The target is a pentapeptide repeat-containing protein from Eubacteriales.

Target sequence: MIFESNNYTSENFSGVSIEEPDLTRKKFVKCNFDESDFSDVDTAYGCTFDSCSFNSTKLNGVKFTNCAFLSCKFKFTDFFATVFEDCKMTGSDFRETDCSIIDIIGGDWSYTNLRFLKFEKKEFNNVRFWGADLTGCQFVQCKLKECEFNQAIVQNTSFLKSDIRSSSISELDISSINLKQTKLDLKQCVIIAEYLTKGMFSPE

Starting nanobody, numbered sequentially like the target: QVQLVESGGGLVQPGGRLRLSCAASGFTFSKYVMQWYRQSPGTERELVAAIWPRDGHKDYGDSVKGRFTISRDNAKTTVYLEMNSLKPEDTATYYCSAENPFGDYWGRGTQVTVSS

A model of the two together, with the target as the first chain:
């Protein structure tokens, strides 16, 4: 049992194998988990990771529920079968990760860096992407239900063959998005028409 | 509108028991971590118990572990706190809370007084 306290600041856990089956309400600030192995952890409940590093960390099969990852770094992190359920990811950097096998179930992904990531045949329910950097991000054949993309950076973002009905596309640079073969609801079609006509179309 | 309404507080003798209830409405109850906090005058609010939505995982503050039990009924959108072996130190206002990544909701509290 490595974590006997609930709070850790500026600790170096690099290369450590975490053998606890669950983690509950642990708080880590400025901790280094690089090359650590969480794969024996089943579920983390209500944990906070603030300004932590997870470079080359194994998060295989871990479920994070109601956890926060604030301004964390995930370079070359292994997310095989990892679940983020109702997590707050604000400011975290996912560049250079393979997110194709992650389950994201709700949560606040506002202001995350998701540039050039590819998601195929994934379902996203009630996920907030406010101000997220989705530059070059590909959502191929995905279902995005009740998601929010307000103020996201969407340069070369694609929803090719995806279903985004019920999701908010307000406050987006819609002309920068690939919506080829994308399923849209009527409200979304009105928003797109208003955007493309520069406000000349005004539905009742 | 979100409402969390606590009940079941009162005056009880040391060693006694109480059952608190918190009726919730206005949000999708089954998706929230439900919690009980308590606060005595001049102190910071402290966690008493928490219960996670899907698998019913529970956690307790150290001072109540083994004496208190949290539970939830998603069909009734209600969370409970069974309090046994009550001590004068348990005297506080007890608050129900619901939390998710976008914020939290708080009830108005119910008073529990443990006194001879």
């Amino acid at each position: 049992m490595i974590f006997e306290s609930n709070n850790y600041t500026s600790e170096n856990f690099s290369g450590v194998s975490i053998e606890e089956p669950d983690l509950t309400r642990k708080k880590f600030v400025k901790c280094n988990f690089d090359e650590s192995d969480f794969s024996d952890v089943d579920t983390a409940y209500g944990c906070t990771f603030d300004s932590c590093s997870f470079n080359s960390t194994k998060l295989n099969g871990v479920k994070f529920t109601n956890c926060a990852f604030l301004s964390c770094k995930f370079k070359f992190t292994d997310f095989f079968a990892t679940v983020f359920e109702d997590c707050k990811m604000t400011g975290s950097d996912f560049r250079e990760t393979d997110c194709s096998i992650i389950d994201i179930i709700g949560g606040d992904w506002s202001y995350t860096n998701l540039r050039f990531l590819k998601f195929e045949k994934k379902e996203f329910n009630n996920v907030r992407f406010w101000g997220a950097d989705l530059t070059g991000c590909q959502f191929v054949q995905c279902k995005l239900k009740e998601c929010e993309f307000n103020q996201a950076i969407v340069q070369n973002t694609s929803f090719l063959k995806s279903d985004i009905r019920s999701s908010s596309i307000s406050e987006l640079d819609i002309s920068s998005i690939n919506l080829k073969q994308t399923k849209l609801d009527l409200k979304q079609c009105v928003i797109i028409a208003e955007y493309l006509t520069k406000g000349m179309f005004s539905p009742e | 509108q979100v409402q969390l309404v606590e009940s079941g507080g009162g005056l009880v003798q040391p060693g006694g028991r109480l059952r608190l209830s918190c009726a919730a409405s206005g949000f999708t109850f089954s998706k929230y971590v439900m919690q009980w906090y308590r606060q005595s005058p001049g102190t910071e609010r402290e966690l008493v118990a928490a219960i996670w939505p899907r698998d019913g995982h529970k956690d307790y503050g150290d001072s109540v572990k083994g004496r208190f039990t949290i539970s939830r009924d998603n069909a009734k959108t209600t969370v409970y706190l069974e309090m046994n072996s009550l001590k004068p130190e348990d005297t506080a206002t007890y608050y129900c809370s619901a939390e998710n990544p976008f914020g939290d909701y708080w009830g108005r509290g119910t008073q529990v007084t443990v006194s001879s």

All structures and effects on binding here are a prediction model's plausible guesses, and none has been measured.

The first design makes the swap W52Y in the nanobody's CDR2, where tryptophan rests against the target's Thr24, Arg25, Tyr45, Gly46 and Asn66. Predicted binding is stronger, and this becomes the current lead. Tyr52 keeps the packing on Tyr45, Gly46 and Asn66 and forms a hydrogen bond to Arg25. The binder's Gln35 and Tyr37 also gain hydrogen bonds to Arg25, while its His57 loses one to Thr24. The smaller ring may let the arginine settle among polar partners.

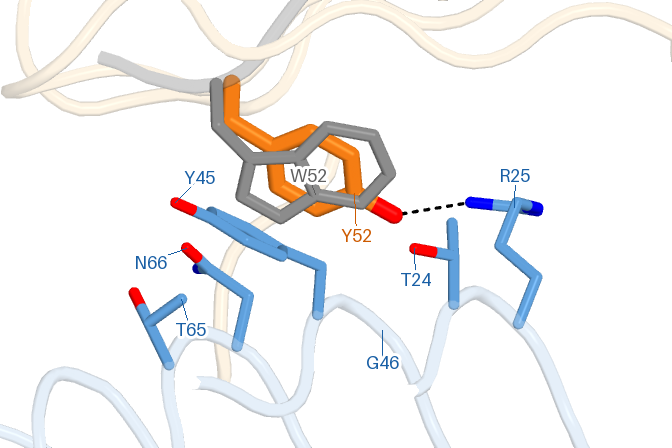
W52Y beside target Arg25, Tyr45, Gly46 and Asn66, with the old side chain gray, the new one orange and target residues blue. Here and below, any dashes link polar atoms that lie close in one sampled model; the description keeps to bonds found in a majority of the models.

Next comes V33T/Y52F/H57Y. In the current lead, Val33 of CDR1 touches the target's Asn66, Tyr52 has the contacts just described, and His57 of CDR2 lies against Tyr45. The combination is predicted to be very harmful, and no reliable complex emerges. With three simultaneous changes and no trustworthy contacts to inspect, this result alone cannot say which swap is responsible.

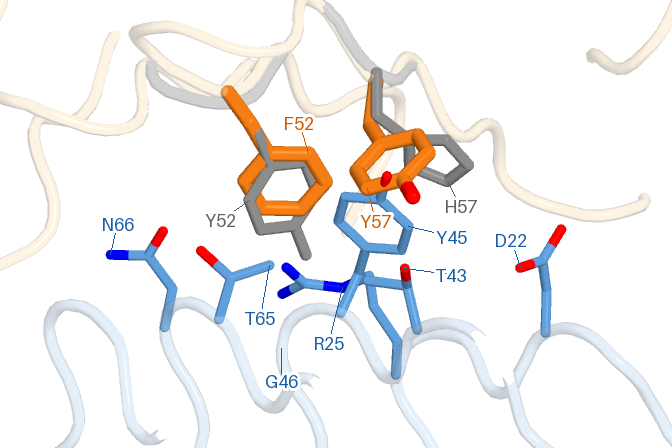
Y52F and H57Y laid onto the earlier pose, near target Arg25, Tyr45, Gly46 and Asn66.

V33T by itself changes only the valine that meets the target's Asn66. It is predicted to weaken binding sharply, leaving the nanobody's placement uncertain. Threonine has nearly the same shape as valine, with a hydroxyl in place of one methyl. I infer that the spot prefers a nonpolar group, even beside an asparagine, perhaps because the hydroxyl gives up water without finding a good partner.

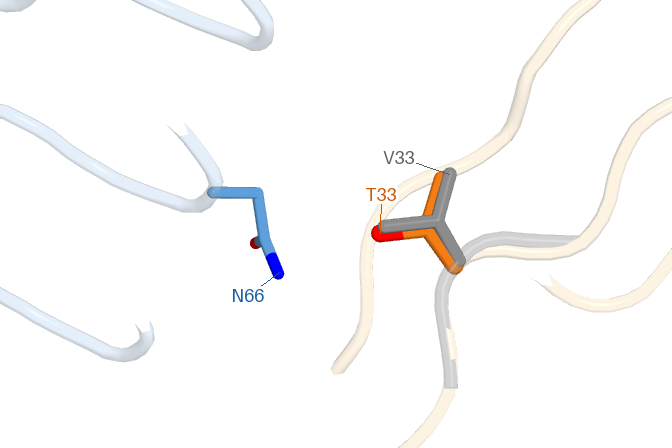
V33T superimposed on the earlier pose, next to target Asn66.

Y52F alone removes the hydroxyl from the binder's tyrosine, which hydrogen-bonds to Arg25 and sits against Tyr45, Gly46 and Asn66. The swap is predicted to be harmless, with no clear gain, so the Tyr52 design stays the current lead. Phenylalanine preserves the packing but cannot make the hydrogen bond. Elsewhere on the binder, His57 regains its bond to Thr24 and Pro101 loses touch with Cys87. The ring appears to matter more than the hydroxyl.

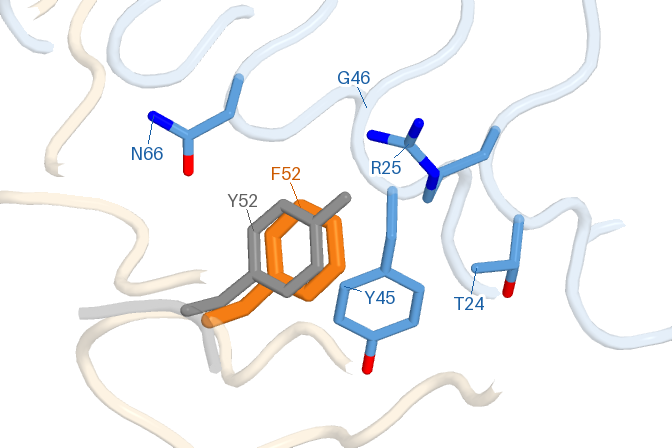
Y52F among target Thr24, Arg25, Tyr45, Gly46 and Asn66.

Then there is H57Y on its own, replacing the CDR2 histidine that leans on the target's Tyr45. Predicted binding is far weaker, with no dependable docking arrangement. Tyrosine is longer and lacks histidine's ring nitrogens, so it may fit poorly beside Thr24 and Tyr45. Either this swap or V33T would be enough to account for the result of V33T/Y52F/H57Y.

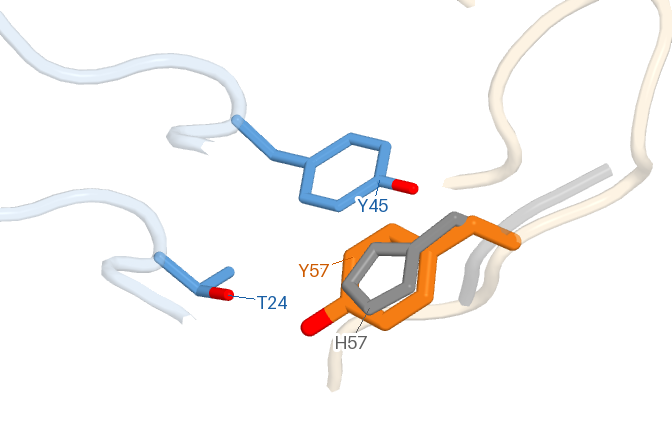
H57Y placed on the earlier pose, alongside target Thr24 and Tyr45.

V33I/H57Y/F102Y alters all three CDRs. Val33 touches the target's Asn66, His57 touches Tyr45, and Phe102 in CDR3 lies across Gly107, Asp108 and Arg128. This design underperforms badly in silico and yields no convincing complex. Since H57Y does that unaided, we learn little about the extra carbon at position 33 or the added hydroxyl at 102.

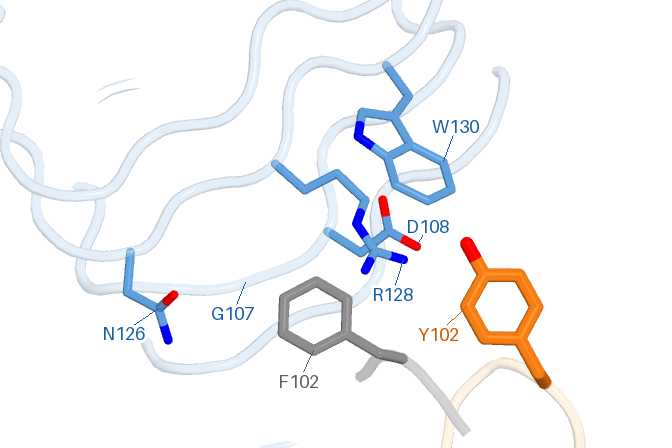
F102Y overlaid on the earlier pose, near target Gly107, Asp108 and Arg128.

Y52F/P101K/F102R pairs the phenylalanine at 52, on the target's Tyr45 patch, with two positive charges in CDR3. There, Pro101 nestles against Asp86, Cys87, Lys88 and Gly107, and Phe102 covers Gly107, Asp108 and Arg128. The set is predicted to diminish binding greatly, and the model cannot place the nanobody reliably. Y52F is tolerated alone, so suspicion falls on the CDR3 pair. Despite the nearby aspartates, the new charges could be repelled by Lys88 and Arg128, and losing proline may loosen the loop.

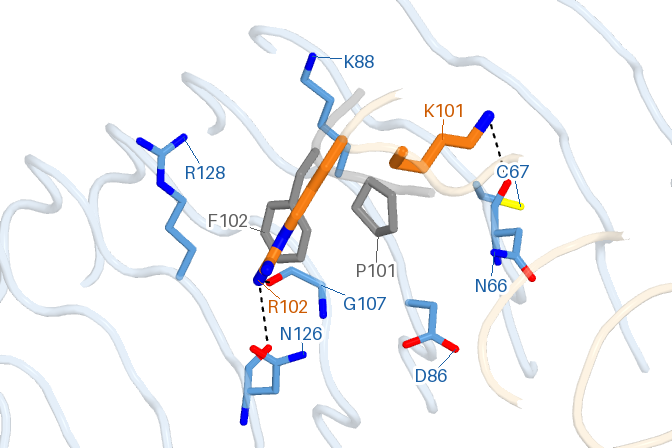
P101K and F102R near target Asp86, Lys88, Gly107 and Arg128.

With Y52T, a small polar residue replaces the binder's ring that contacts Arg25, Tyr45, Gly46 and Asn66. The change is predicted to be severely harmful, and no well-defined binding mode remains. Threonine still has a hydroxyl, but it is probably too short to reach Arg25 or cover the surface that the ring does.

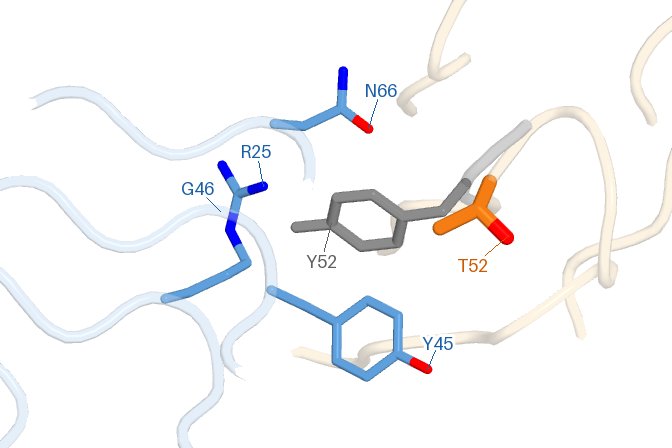
Y52T laid onto the earlier pose, facing target Arg25, Tyr45, Gly46 and Asn66.

Y52I/P101A/F102V puts aliphatic side chains in place of three rings: Tyr52 by the target's Tyr45, Pro101 by Asp86 and Lys88, and Phe102 by Asp108 and Arg128. Predicted binding is much weaker, without a credible pose. Shrinking side chains in both contact patches plausibly leaves gaps, though the individual contributions cannot be separated here.

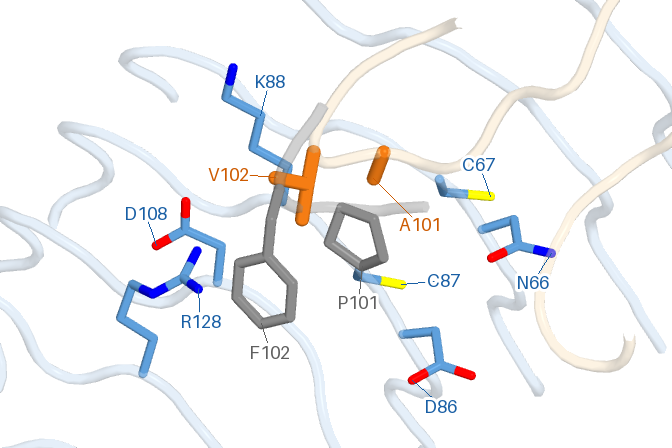
P101A and F102V with target Asp86, Cys87, Lys88, Asp108 and Arg128.

In V33Y/P101K/F102L, the binder's valine at Asn66 grows into a tyrosine, the proline against Asp86, Cys87, Lys88 and Gly107 becomes lysine, and the phenylalanine against Arg128 becomes leucine. These swaps together are predicted to weaken binding heavily, and the complex is too uncertain to read. Crowding at 33, a charge at 101 and loss of the flat ring at 102 are all possible causes.

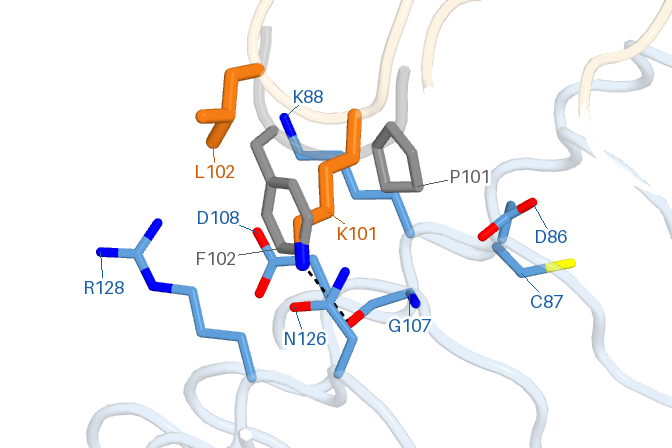
P101K and F102L near target Asp86, Lys88, Gly107, Asp108 and Arg128.

Y52M/R54N/F102D brings in another CDR2 position. Arg54 in the current lead touches the target's Glu85 and forms salt bridges with Glu85 and Asp86, while Tyr52 and Phe102 rest on the Tyr45 and Arg128 patches. In silico, the design underperforms by a wide margin and finds no reliable placement. It gives up two aromatic rings and a positive charge, and puts an acid near the target's Asp108, so no single explanation stands out.

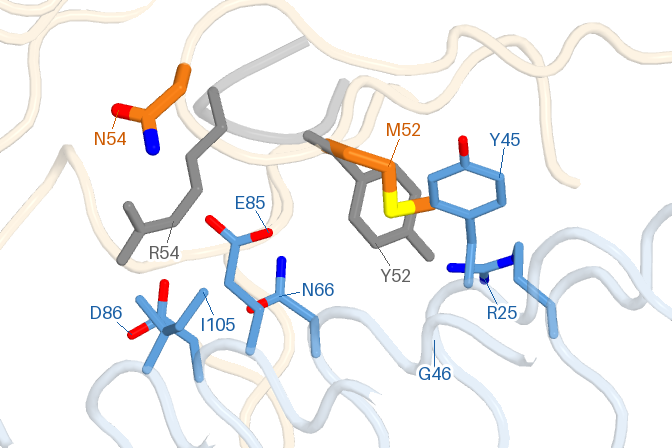
Y52M and R54N near target Arg25, Tyr45, Asn66, Glu85 and Asp86.

R54P changes only that arginine, the binder's partner for Glu85 and Asp86. It is predicted to diminish binding drastically, with no trustworthy complex. Proline cannot form salt bridges, but it also restricts the backbone, and here it directly follows the binder's Pro53. A distorted CDR2 turn could therefore explain the result without the charge being essential.

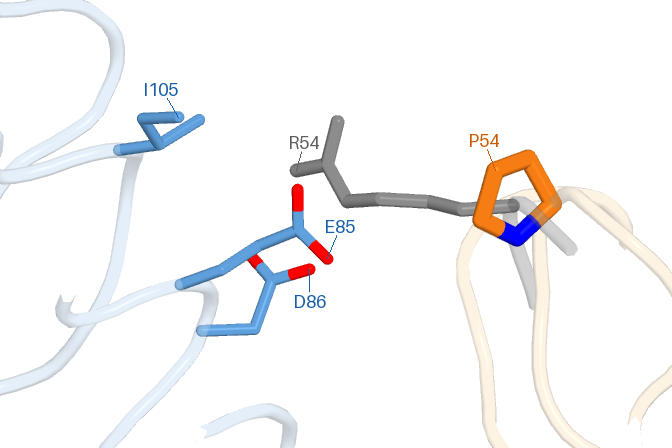
R54P superimposed on the earlier pose, by target Glu85, Asp86 and Ile105.

Y52I now appears alone, replacing the tyrosine that bonds to the target's Arg25 and lies on Tyr45, Gly46 and Asn66. Predicted binding is far weaker, and the docking is unresolved. Being hydrophobic is apparently not enough at this position. Isoleucine, like threonine, branches close to the backbone and lacks the flat face shared by tryptophan, tyrosine and phenylalanine. This swap could also account for the result of Y52I/P101A/F102V.

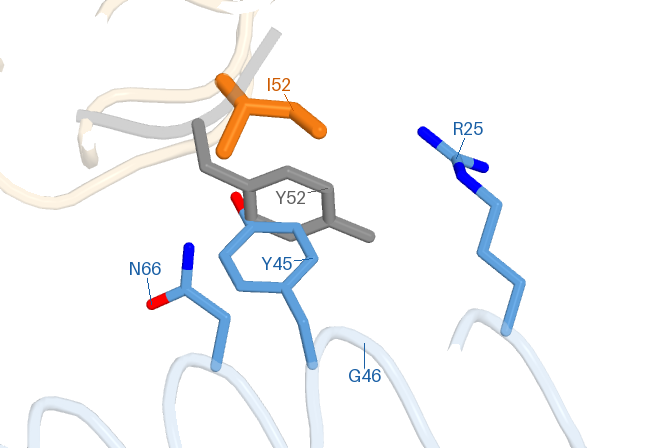
Y52I opposite target Arg25, Tyr45, Gly46 and Asn66.

Y52H/D59A/F102Y changes the same tyrosine, along with Asp59 of CDR2, which touches the target's Thr24 and Arg25, and Phe102, which touches Gly107, Asp108 and Arg128. The trio is predicted to be strongly harmful and gives no believable pose. Histidine is a smaller, more polar ring, and alanine removes a negative charge beside Arg25. Either might matter, as might the hydroxyl at 102, but none is tested alone.

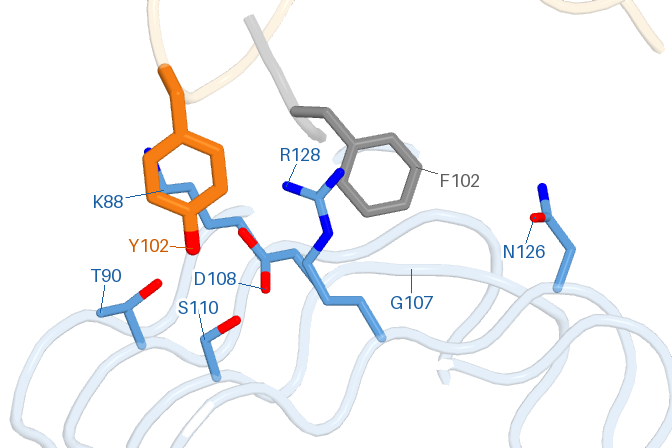
F102Y placed on the earlier pose, among target Lys88, Gly107, Asp108, Asn126 and Arg128.

Next is Y52F/R54G/D104E. Tyr52 hydrogen-bonds to the target's Arg25 and packs against Tyr45, Gly46 and Asn66, Arg54 pairs with Glu85 and Asp86, and Asp104 in CDR3 has no consistent contact with the target. The combination is predicted to boost binding and takes over as the current lead. Phe52 retains the ring packing, while neither Gly54 nor Glu104 makes a lasting contact. As with Y52F alone, His57 recovers its hydrogen bond to Thr24 and Pro101 lets go of Cys87.

The contacts don't explain the gain. Y52F alone makes little difference, which points to the other two swaps or to the combination. The Arg54 salt bridges are evidently dispensable in this setting, which favors the backbone explanation for R54P: glycine may accommodate a turn that proline strains.

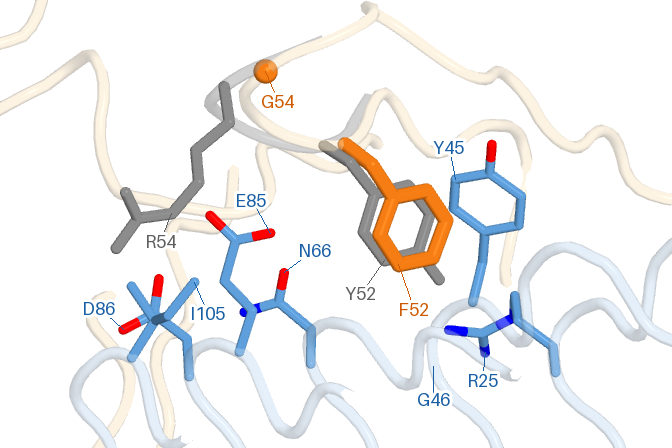
Y52F and R54G near target Arg25, Tyr45, Gly46, Asn66, Glu85 and Asp86.

Built on this new lead, F52M/D55M/D59T changes three CDR2 residues. Phe52 lies on the target's Tyr45, Gly46 and Asn66, Asp55 touches and hydrogen-bonds to Tyr45, and Asp59 contacts Thr24 and forms a salt bridge with Arg25. The design is predicted to weaken binding greatly, and no dependable complex is found. Removing a ring and both carboxylates probably strips too much from the Arg25 and Tyr45 patch, though I can't apportion the loss.

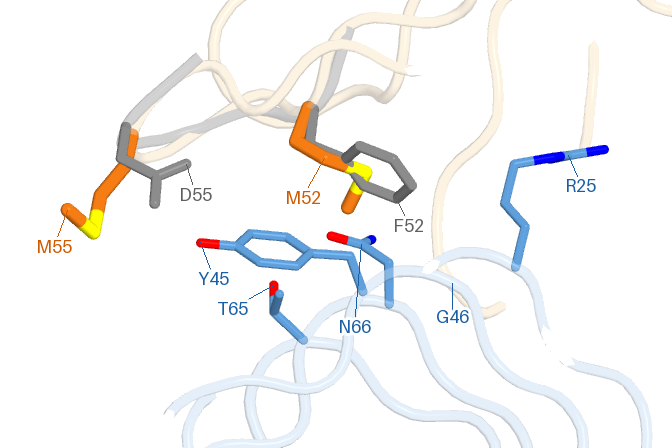
F52M and D55M overlaid on the earlier pose, near target Arg25, Tyr45, Gly46 and Asn66.

K31R swaps a CDR1 lysine that has no persistent contact with the target. Predicted binding is about the same, so the swap is not carried forward. Arg31 does reach the target's Asp86 to form a salt bridge. At the edge of an interface, such a pair may earn little more than it costs to displace water and restrain a long side chain.

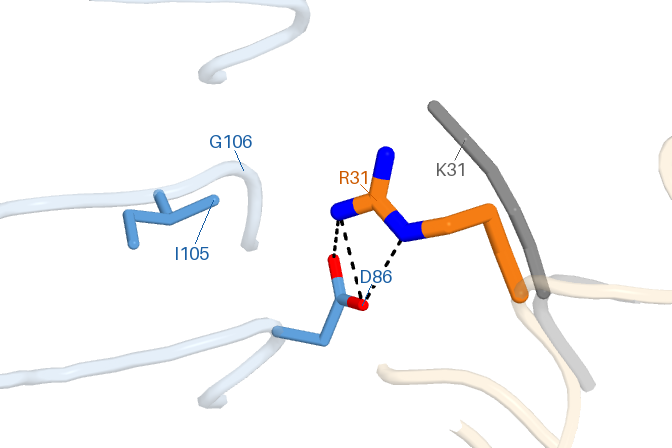
K31R near target Asp86, Ile105 and Gly106.

The best design overall carries W52F/R54G/D104E relative to the start. It outperforms the starting nanobody in silico, and its interface is predicted with confidence.

Final sequence: QVQLVESGGGLVQPGGRLRLSCAASGFTFSKYVMQWYRQSPGTERELVAAIFPGDGHKDYGDSVKGRFTISRDNAKTTVYLEMNSLKPEDTATYYCSAENPFGEYWGRGTQVTVSS

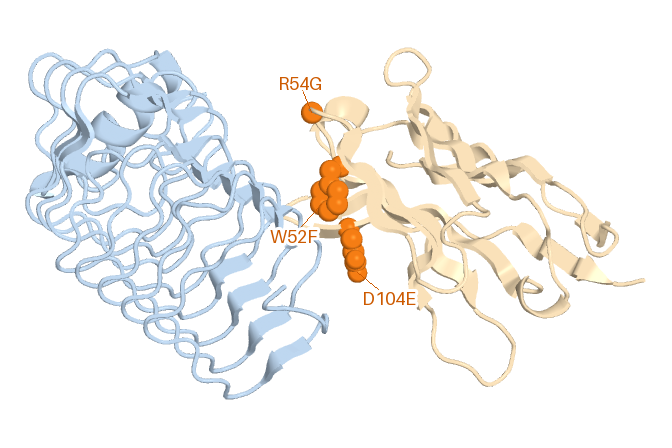
The whole final complex, with the target pale blue, the binder pale orange and the side chains that differ from the start as orange spheres.

For this target, the predictions favor a flat aromatic ring at binder position 52, covering the target's Tyr45, Gly46 and Asn66. Tyrosine and phenylalanine serve about equally, and tryptophan less well. They also favor keeping nonpolar Val33 against Asn66 and compact His57 by Thr24 and Tyr45. Around these, the modelled interface has Asp55 bonding to Tyr45, and Asp59, Gln35 and framework Leu47 meeting Arg25. In CDR3, Pro101 fits against Asp86, Lys88 and Gly107, and Phe102 against Gly107, Asp108 and Arg128. Keeping the two aspartates and this CDR3 pair is prudent, although they are only ever changed alongside other residues.

The swaps that the predictions most clearly argue against are threonine or isoleucine at 52, threonine at 33, tyrosine at 57 and proline at 54. Salt bridges to the target's Glu85 and Asp86 look optional, since the best design does without them and adding one from position 31 brings no clear predicted gain.